A nanobody against a tRNA methyltransferase

The surface we are looking at today is an exposed β-strand, together with the loops and helices beside it, on tRNA (cytidine(34)-2'-O)-methyltransferase from Alphaproteobacteria. Every structure and binding outcome here was computed, with no measurement behind it.

The target sequence: MTMNPTFEIVLFQPEIPPNTGNIIRLCANTGSRLHLIKPLGFDLSNKSLRRAGLDYKKNVEIIIHNNLKSFFEKNSQQNIYMFTKFGNTSYEKVNYKHGDFLLFGSESKGYTDEVFKIMKNRIKIFIPMLPNSRSINLANSVSICLFEAWRQNSFDYFKIMK

The starting nanobody: QVQLVESGGGLVQAGGSLRLSCAASGSISNIDARGWYRQAPGKQRELVAAILGGSALIYADSVKGRFTLSRDNAKNTVYLQMNSLKPEDTAVYYCNVVIDDNYWGQGTQVTVSS

Co-folded model of the target and the binder:
């Protein structure tokens, strides 16, 4: 089963099932593929995401990776943008292309030092906020970045329906 | 009560193919999830592939592109087409169906020789 996804959304060690459930629906609605890097704060095989699975009508593909190294070994040749509040480039200033990977950190801890080491030569991207603001919810952050990337690509969906 | 009937396992040479099937019968009203897990000797059971709800397809990275999950809702059957098999795919494969509770098949052995 081969897909040509609009974008590749990557969640590093997600913890909160409703956030991942909303992102699954977002990926279904945009033709994006979802990658989950273990450990997860929940079980994907049964009840934890049951409602997310019942709430959408389009196919979505989800890939489970044992760790970041496994993910990176298979995808290191791709454009991977790492979203973090410590980034130097605002999310809208990147030139996104179909199939780009958008990496997001866990809800409570963001990324481990190992992730920063592996990703040291990758562009780190932030979402602008007012000073002293609380972090934006994970599902909202993915939505903001994904729709900007998709807007730049004219909301083209013919390439994702194969 | 729900009963699961698994078939399709066996011995195959590396690079070969097998198709597993799992038919669910009994009091089936709402299937929330179904798919396949596997357990190799000395390892923990791991997800191979699953369908959540109507159409979310989940694959372990180690099998993506080689294994394809499909279903026949009229027969309450899920299939796992396994292509390009490798010795590391050797395991007992378990069908899993989630309705009101978890139901598990008894497992089917898949052995991939080099």
């Amino acid at each position: 089963m081969t897909m040509n996804p609009t974008f590749e959304i990557v969640l590093f060690q997600p913890e909160i099932p409703p956030n991942t459930g909303n992102i699954i629906r977002l990926c279904a609605n945009t033709g994006s593929r979802l990658h989950l890097i273990k450990p997860l704060g929940f079980d994907l095989s049964n009840k934890s995401l049951r409602r997310a699975g019942l709430d959408y009508k389009k196919n979505v593909e989800i890939i489970i990776h044992n760790n970041l190294k496994s993910f990176f070994e298979k995808n290191s040749q791709q454009n991977i943008y790492m979203f973090t509040k410590f980034g130097n480039t605002s999310y809208e200033k990147v030139n996104y292309k179909h199939g780009d990977f958008l990496l997001f950190g866990s809800e409570s801890k963001g990324y481990t030092d190992e992730v920063f080491k592996i990703m040291k030569n990758r562009i780190k991207i932030f979402i602008p906020m007012l000073p002293n603001s609380r972090s934006i919810n994970l599902a909202n952050s993915v939505s903001i970045c994904l729709f900007e990337a998709w807007r730049q690509n004219s909301f083209d969906y013919f390439k994702i329906m194969k | 009560q729900v009963q699961l009937v698994e078939s399709g396992g066996g011995l195959v040479q590396a690079g070969g193919s097998l198709r597993l099937s799992c038919a669910a019968s009994g009091s089936i009203s709402n299937i929330d999830a179904r798919g396949w897990y596997r357990q190799a000797p000395g390892k923990q059971r791991e997800l191979v592939a699953a369908i959540l709800g109507g159409s979310a397809l989940i694959y372990a990275d180690s099998v993506k592109g080689r294994f394809t999950l499909s279903r026949d809702n009229a027969k309450n059957t899920v299939y796992l087409q396994m292509n390009s098999l490798k010795p590391e795919d050797t395991a007992v494969y378990y069908c899993n169906v989630v309705i009101d509770d978890n139901y598990w098949g008894q497992g089917t052995q898949v052995t991939v020789s080099s």

Residues are numbered sequentially along each chain, without an antibody scheme. At the outset, the binder's CDR2 paired backbone to backbone with the target strand from Val60 to Ile64. Binder Asp32, Asp61 and Lys64 formed salt bridges with target Arg50, Lys74 and Glu61, respectively. Each variant was built on the best design so far and compared with it.

Variant 1. S55T added a methyl group to binder Ser55 in CDR2, whose backbone was hydrogen-bonded to target Val60. The predicted verdict on S55T was essentially unchanged binding, and it was not kept. Threonine retained that bond, touched target Lys57 and Lys58, and bonded to the backbone of target Tyr56 and Lys58. Extra contacts, then, need not add up to a gain.

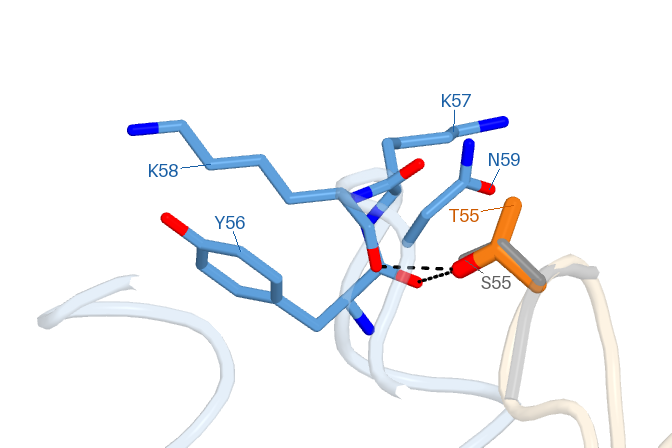
S55T beside target Tyr56, Lys57, Lys58 and Asn59, with the old side chain gray, the new one orange and the target's residues blue. These views use one predicted model apiece and draw its polar contacts as dashes; the text counts only contacts that most of the models share.

Variant 2. S29D put a negative charge in CDR1, where binder Ser29 had no lasting contact with the target. The modelled interaction was largely unaffected, so serine stayed. Aspartate found no partner either, which probably explains the indifference.

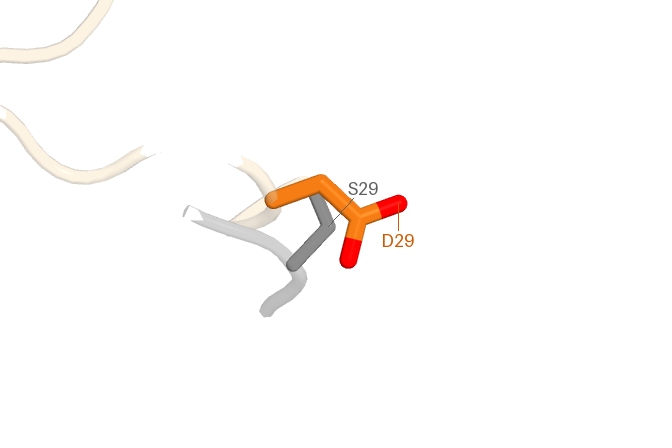
S29D, with no target residue near enough to draw.

Variant 3. G53N+A56T+V98I enlarged three binder residues that only grazed the target: Gly53 near target Gly53 and Leu54, Ala56 near target Tyr56, Val60 and Ile62, and Val98, in CDR3, near target Ser45. The binder ended up binding better in the prediction, and all three changes were carried forward. Asn53 now rested on target Leu54, Thr56 on target Val60 and Ile62, and Ile98 on target Leu44, although binder Leu52 left target Leu49. Filling gaps over hydrophobic surface likely helped, but we cannot credit any one change.

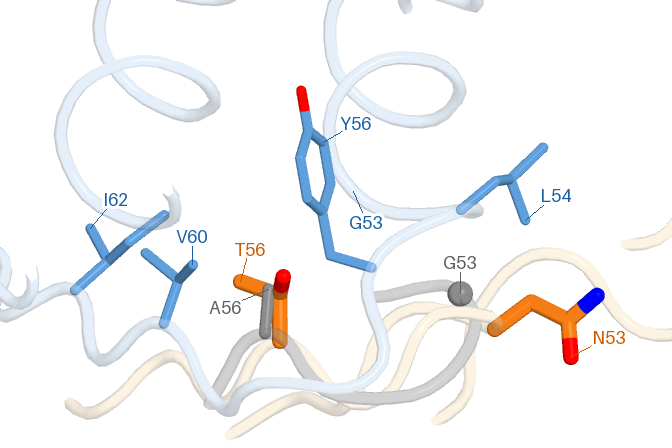
A56T and G53N with target Gly53, Leu54, Tyr56, Val60 and Ile62.

Variant 4. D32Y+I98L replaced the binder's aspartate paired with target Arg50 and its isoleucine lying against target Leu44. Computationally, this binder compared very unfavorably with the best design so far and was dropped. Tyr32 touched target Arg50 and Leu54, Leu98 shifted to target Ser45 and Arg50, and the backbone of binder Ile99 bonded to that arginine. The salt bridge and the Leu44 contact were both gone, and either loss may have contributed.

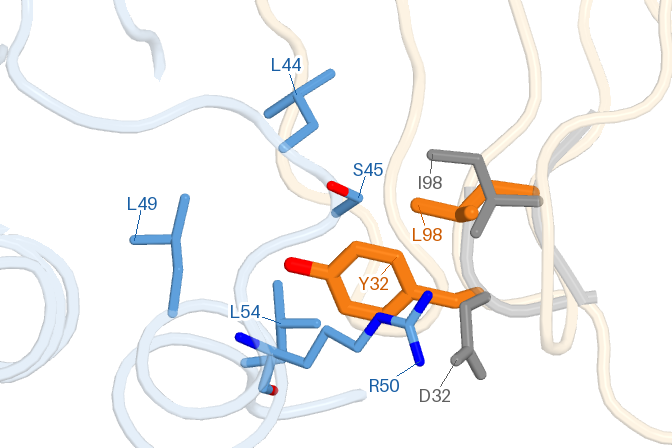
D32Y+I98L with target Leu44, Ser45, Leu49, Arg50 and Leu54.

Variant 5. T56I removed the hydroxyl from binder Thr56, which sat on target Val60 and Ile62. The prediction was that the target would find this a much unchanged partner, and threonine stayed. Isoleucine reached target Ile24, Ala52 and Gly53 while keeping Ile62. Binder Ser55 regained its backbone bond to target Val60 and binder Leu57 met target Asn59, but binder Ile98 lost target Leu44, so gains and losses may have cancelled.

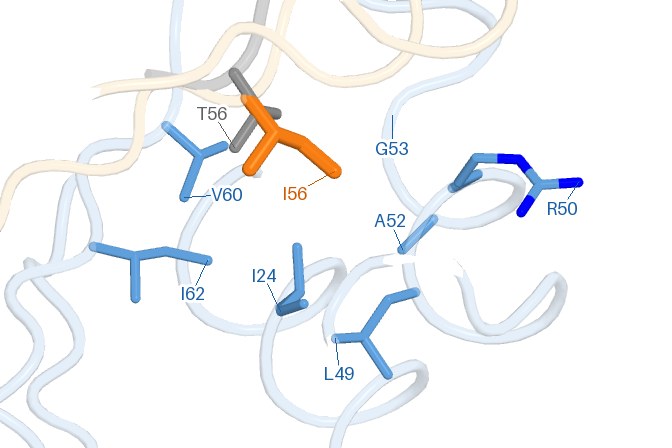
T56I among target Ile24, Ala52, Gly53, Val60 and Ile62.

Variant 6. T56L put leucine in place of the same threonine over target Val60 and Ile62. The computed verdict was reduced binding, and the change was discarded. Leucine kept both contacts and added target Ile24, with the same shifts elsewhere as isoleucine. The contacts hardly explain the difference, though the β-branching shared by threonine and isoleucine may suit this strand better.

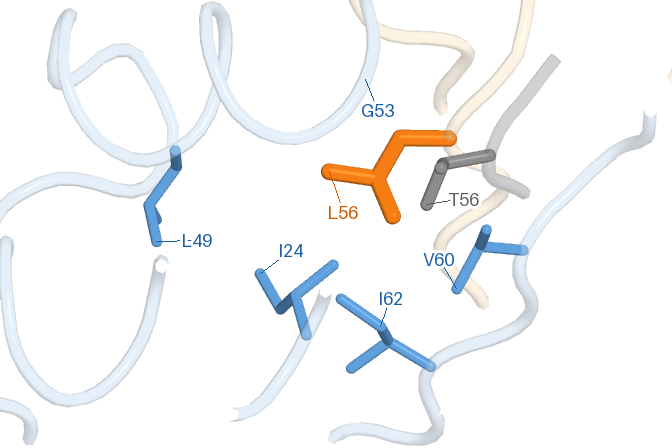
T56L among target Ile24, Leu49, Gly53, Val60 and Ile62.

Variant 7. L57F placed an aromatic ring at binder Leu57, whose backbone paired with target Val60 and Ile62. The predicted interaction was about the same, and leucine remained. Phenylalanine preserved the pairing, while binder Ser55 picked up target Asn59 and Val60. Apparently another large hydrophobic side chain could serve here.

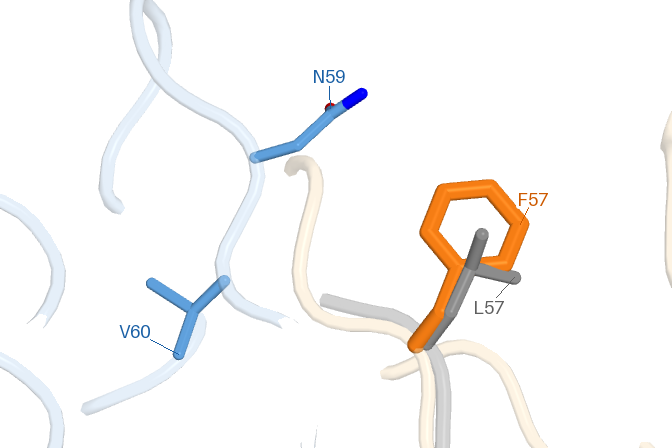
L57F beside target Asn59 and Val60.

Variant 8. A50W+I98D altered two binder residues facing target Leu44: Ala50, which brushed it, and Ile98, which leaned on it. The binder ended up with far worse predicted binding and was set aside. No reliable complex emerged, so I can only suggest that tryptophan crowded the interface, or that aspartate was poorly suited to a hydrophobic neighbor.

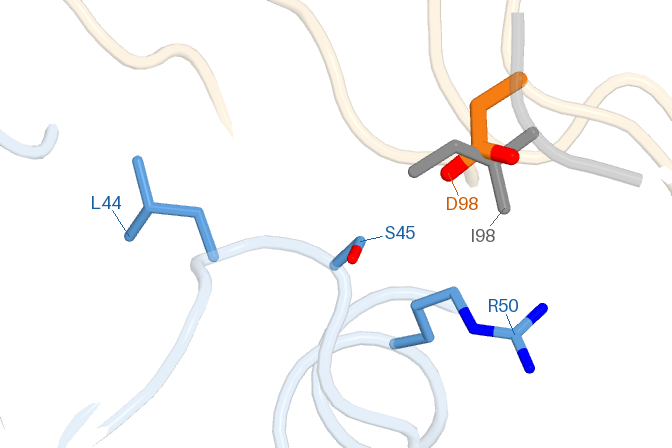
I98D with target Leu44, Ser45 and Arg50.

Variant 9. D32W+L57M+I58Y changed binder Asp32, the partner of target Arg50, along with strand-paired Leu57 and its neighbor Ile58, which nestled against target Leu44, Ile62 and Ile64. Computationally, this variant bound far less favorably than the best design so far, and it went no further. Its placement on the target was uncertain. Removing the acid or forcing tyrosine into the hydrophobic patch could each be costly, but the effects were not separated.

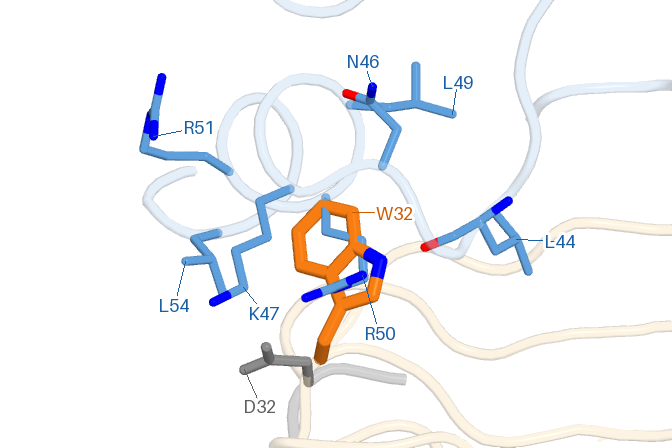
D32W, laid onto the earlier design's pose, near target Leu44, Lys47, Leu49, Arg50, Arg51 and Leu54.

Variant 10. A33S+L52I+T56A involved binder Ala33, which skimmed target Arg50, Leu52, which by now lay against that arginine, and Thr56, on target Val60 and Ile62. The target was expected to find this a much looser partner, and none of the changes was kept. Ser33 and Ile52 made the same contacts as their predecessors, but Ala56 scarcely reached the strand, and binder Ile98 slid from target Leu44 to Ser45. Thinner hydrophobic packing is a plausible cause, though no single change can be blamed.

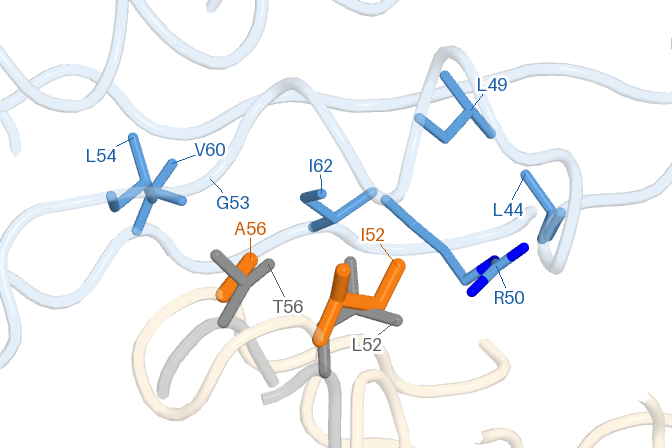
L52I and T56A with target Leu44, Leu49, Arg50, Leu54, Val60 and Ile62.

Variant 11. L57A+Y59H changed two strand-pairing binder residues, Leu57 opposite target Val60 and Ile62, and Tyr59 opposite target Ile62 and Ile64. The modelled verdict was reduced binding, so both original residues stayed. Alanine and histidine made the same backbone bonds, leaving the decline unexplained by contacts.

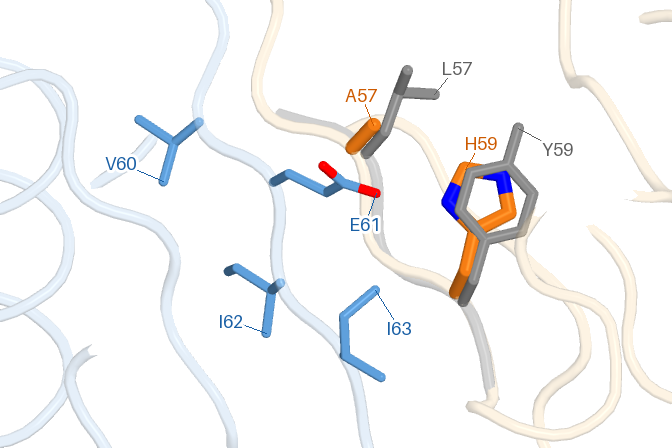
L57A+Y59H along target Val60, Glu61, Ile62 and Ile63.

Variant 12. L57A alone trimmed the binder leucine paired with target Val60 and Ile62. The predicted interaction suffered badly, and the change was rejected. No dependable binding arrangement was found. Leucine's bulk may support the shape of CDR2, although it is unclear why alanine did less harm alongside Y59H.

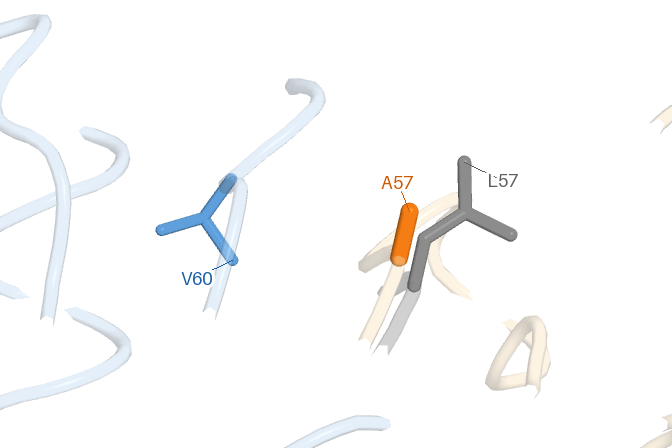
L57A beside target Val60.

Variant 13. D32E+L52M lengthened two binder side chains touching target Arg50, the salt-bridging Asp32 and the hydrophobic Leu52. The binder ended up with better computed binding and became the best design so far. Glu32 preserved the salt bridge, Met52 spread across target Leu44, Leu49 and Arg50, and binder Ser55 recovered its backbone bond to target Val60. Greater reach and flexibility probably improved the fit, with the credit belonging to the pair.

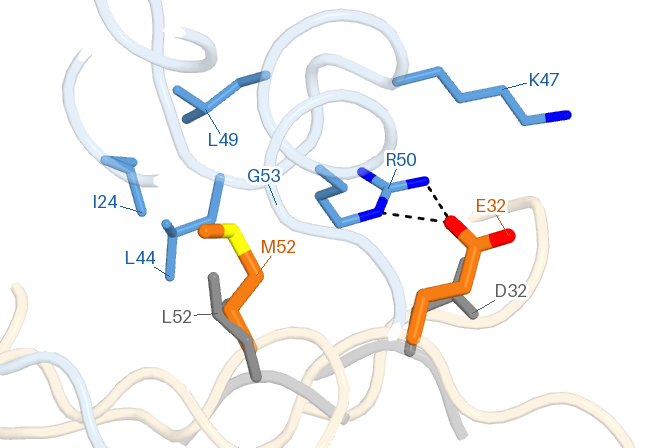
D32E+L52M with target Ile24, Leu44, Lys47, Leu49, Arg50 and Gly53.

Variant 14. S55T was now made in this background, where binder Ser55 again shared a backbone bond with target Val60. Computationally, it bound favorably compared with the best design so far, and it was kept. Threonine held the bond and added contact with target Lys57. It had also touched that lysine in variant 1 without benefit, so its value seems to have depended on the intervening changes.

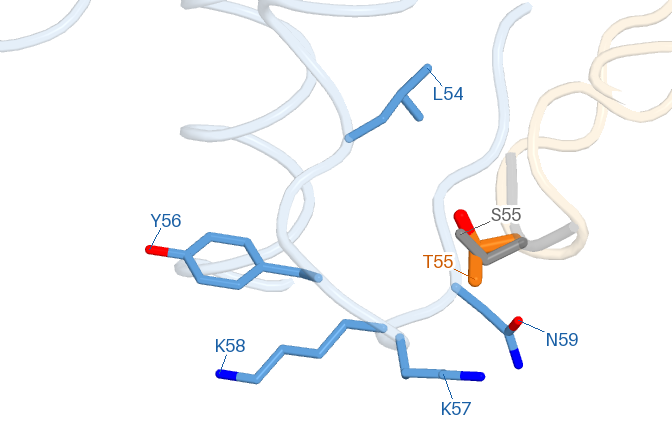
S55T with target Leu54, Tyr56, Lys57, Lys58 and Asn59.

Variant 15. L57K brought a positive charge to binder Leu57, across from target Val60 and Ile62. The target was predicted to find this a far looser partner, so leucine was retained. Lysine kept the backbone pairing, but binder Asn53 lost its bond to the backbone of target Arg50, and binder Thr55 traded target Val60 for Lys58 and Asn59. A charge here may have unsettled the neighboring turn.

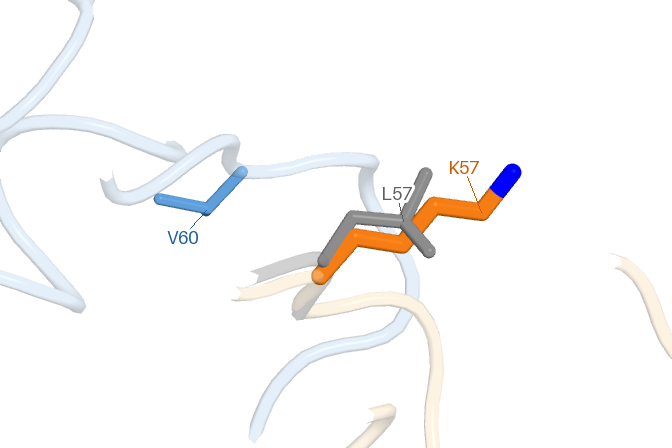
L57K beside target Val60.

The best design overall was variant 14, carrying D32E+L52M+G53N+S55T+A56T+V98I. It was predicted to bind far better than the starting nanobody, with a confidently modelled interface.

Its sequence: QVQLVESGGGLVQAGGSLRLSCAASGSISNIEARGWYRQAPGKQRELVAAIMNGTTLIYADSVKGRFTLSRDNAKNTVYLQMNSLKPEDTAVYYCNVIIDDNYWGQGTQVTVSS

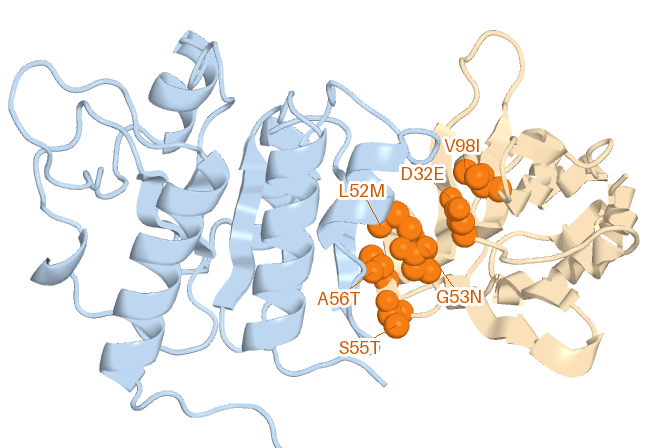
The final complex, with the target pale blue, the binder pale orange and the side chains that differ from the start as orange spheres.

So what does this target want from a binder? The predictions favor a CDR2 whose backbone, at positions 55, 57 and 59, pairs with target Val60, Ile62 and Ile64. Beside that pairing, binder Ile58 and Ile98 covered the hydrophobic patch around target Leu44. Binder Asp61 and Lys64, which were never varied, supplied salt bridges to target Lys74 and Glu61.

Around target Arg50, the predictions favor an acid at binder position 32 and a flexible hydrophobic residue at 52, best seen as glutamate with methionine, while Asn53 bonds to the arginine's backbone. They also favor threonine at 55 in this setting, a β-branched residue at 56, and leucine or phenylalanine at 57. They argue against leucine at 56 and against alanine or lysine at 57. Aromatic residues at 32, 50 or 58, alanine at 56, and leucine or aspartate at 98 also look unpromising, though those changes were tested only in combinations.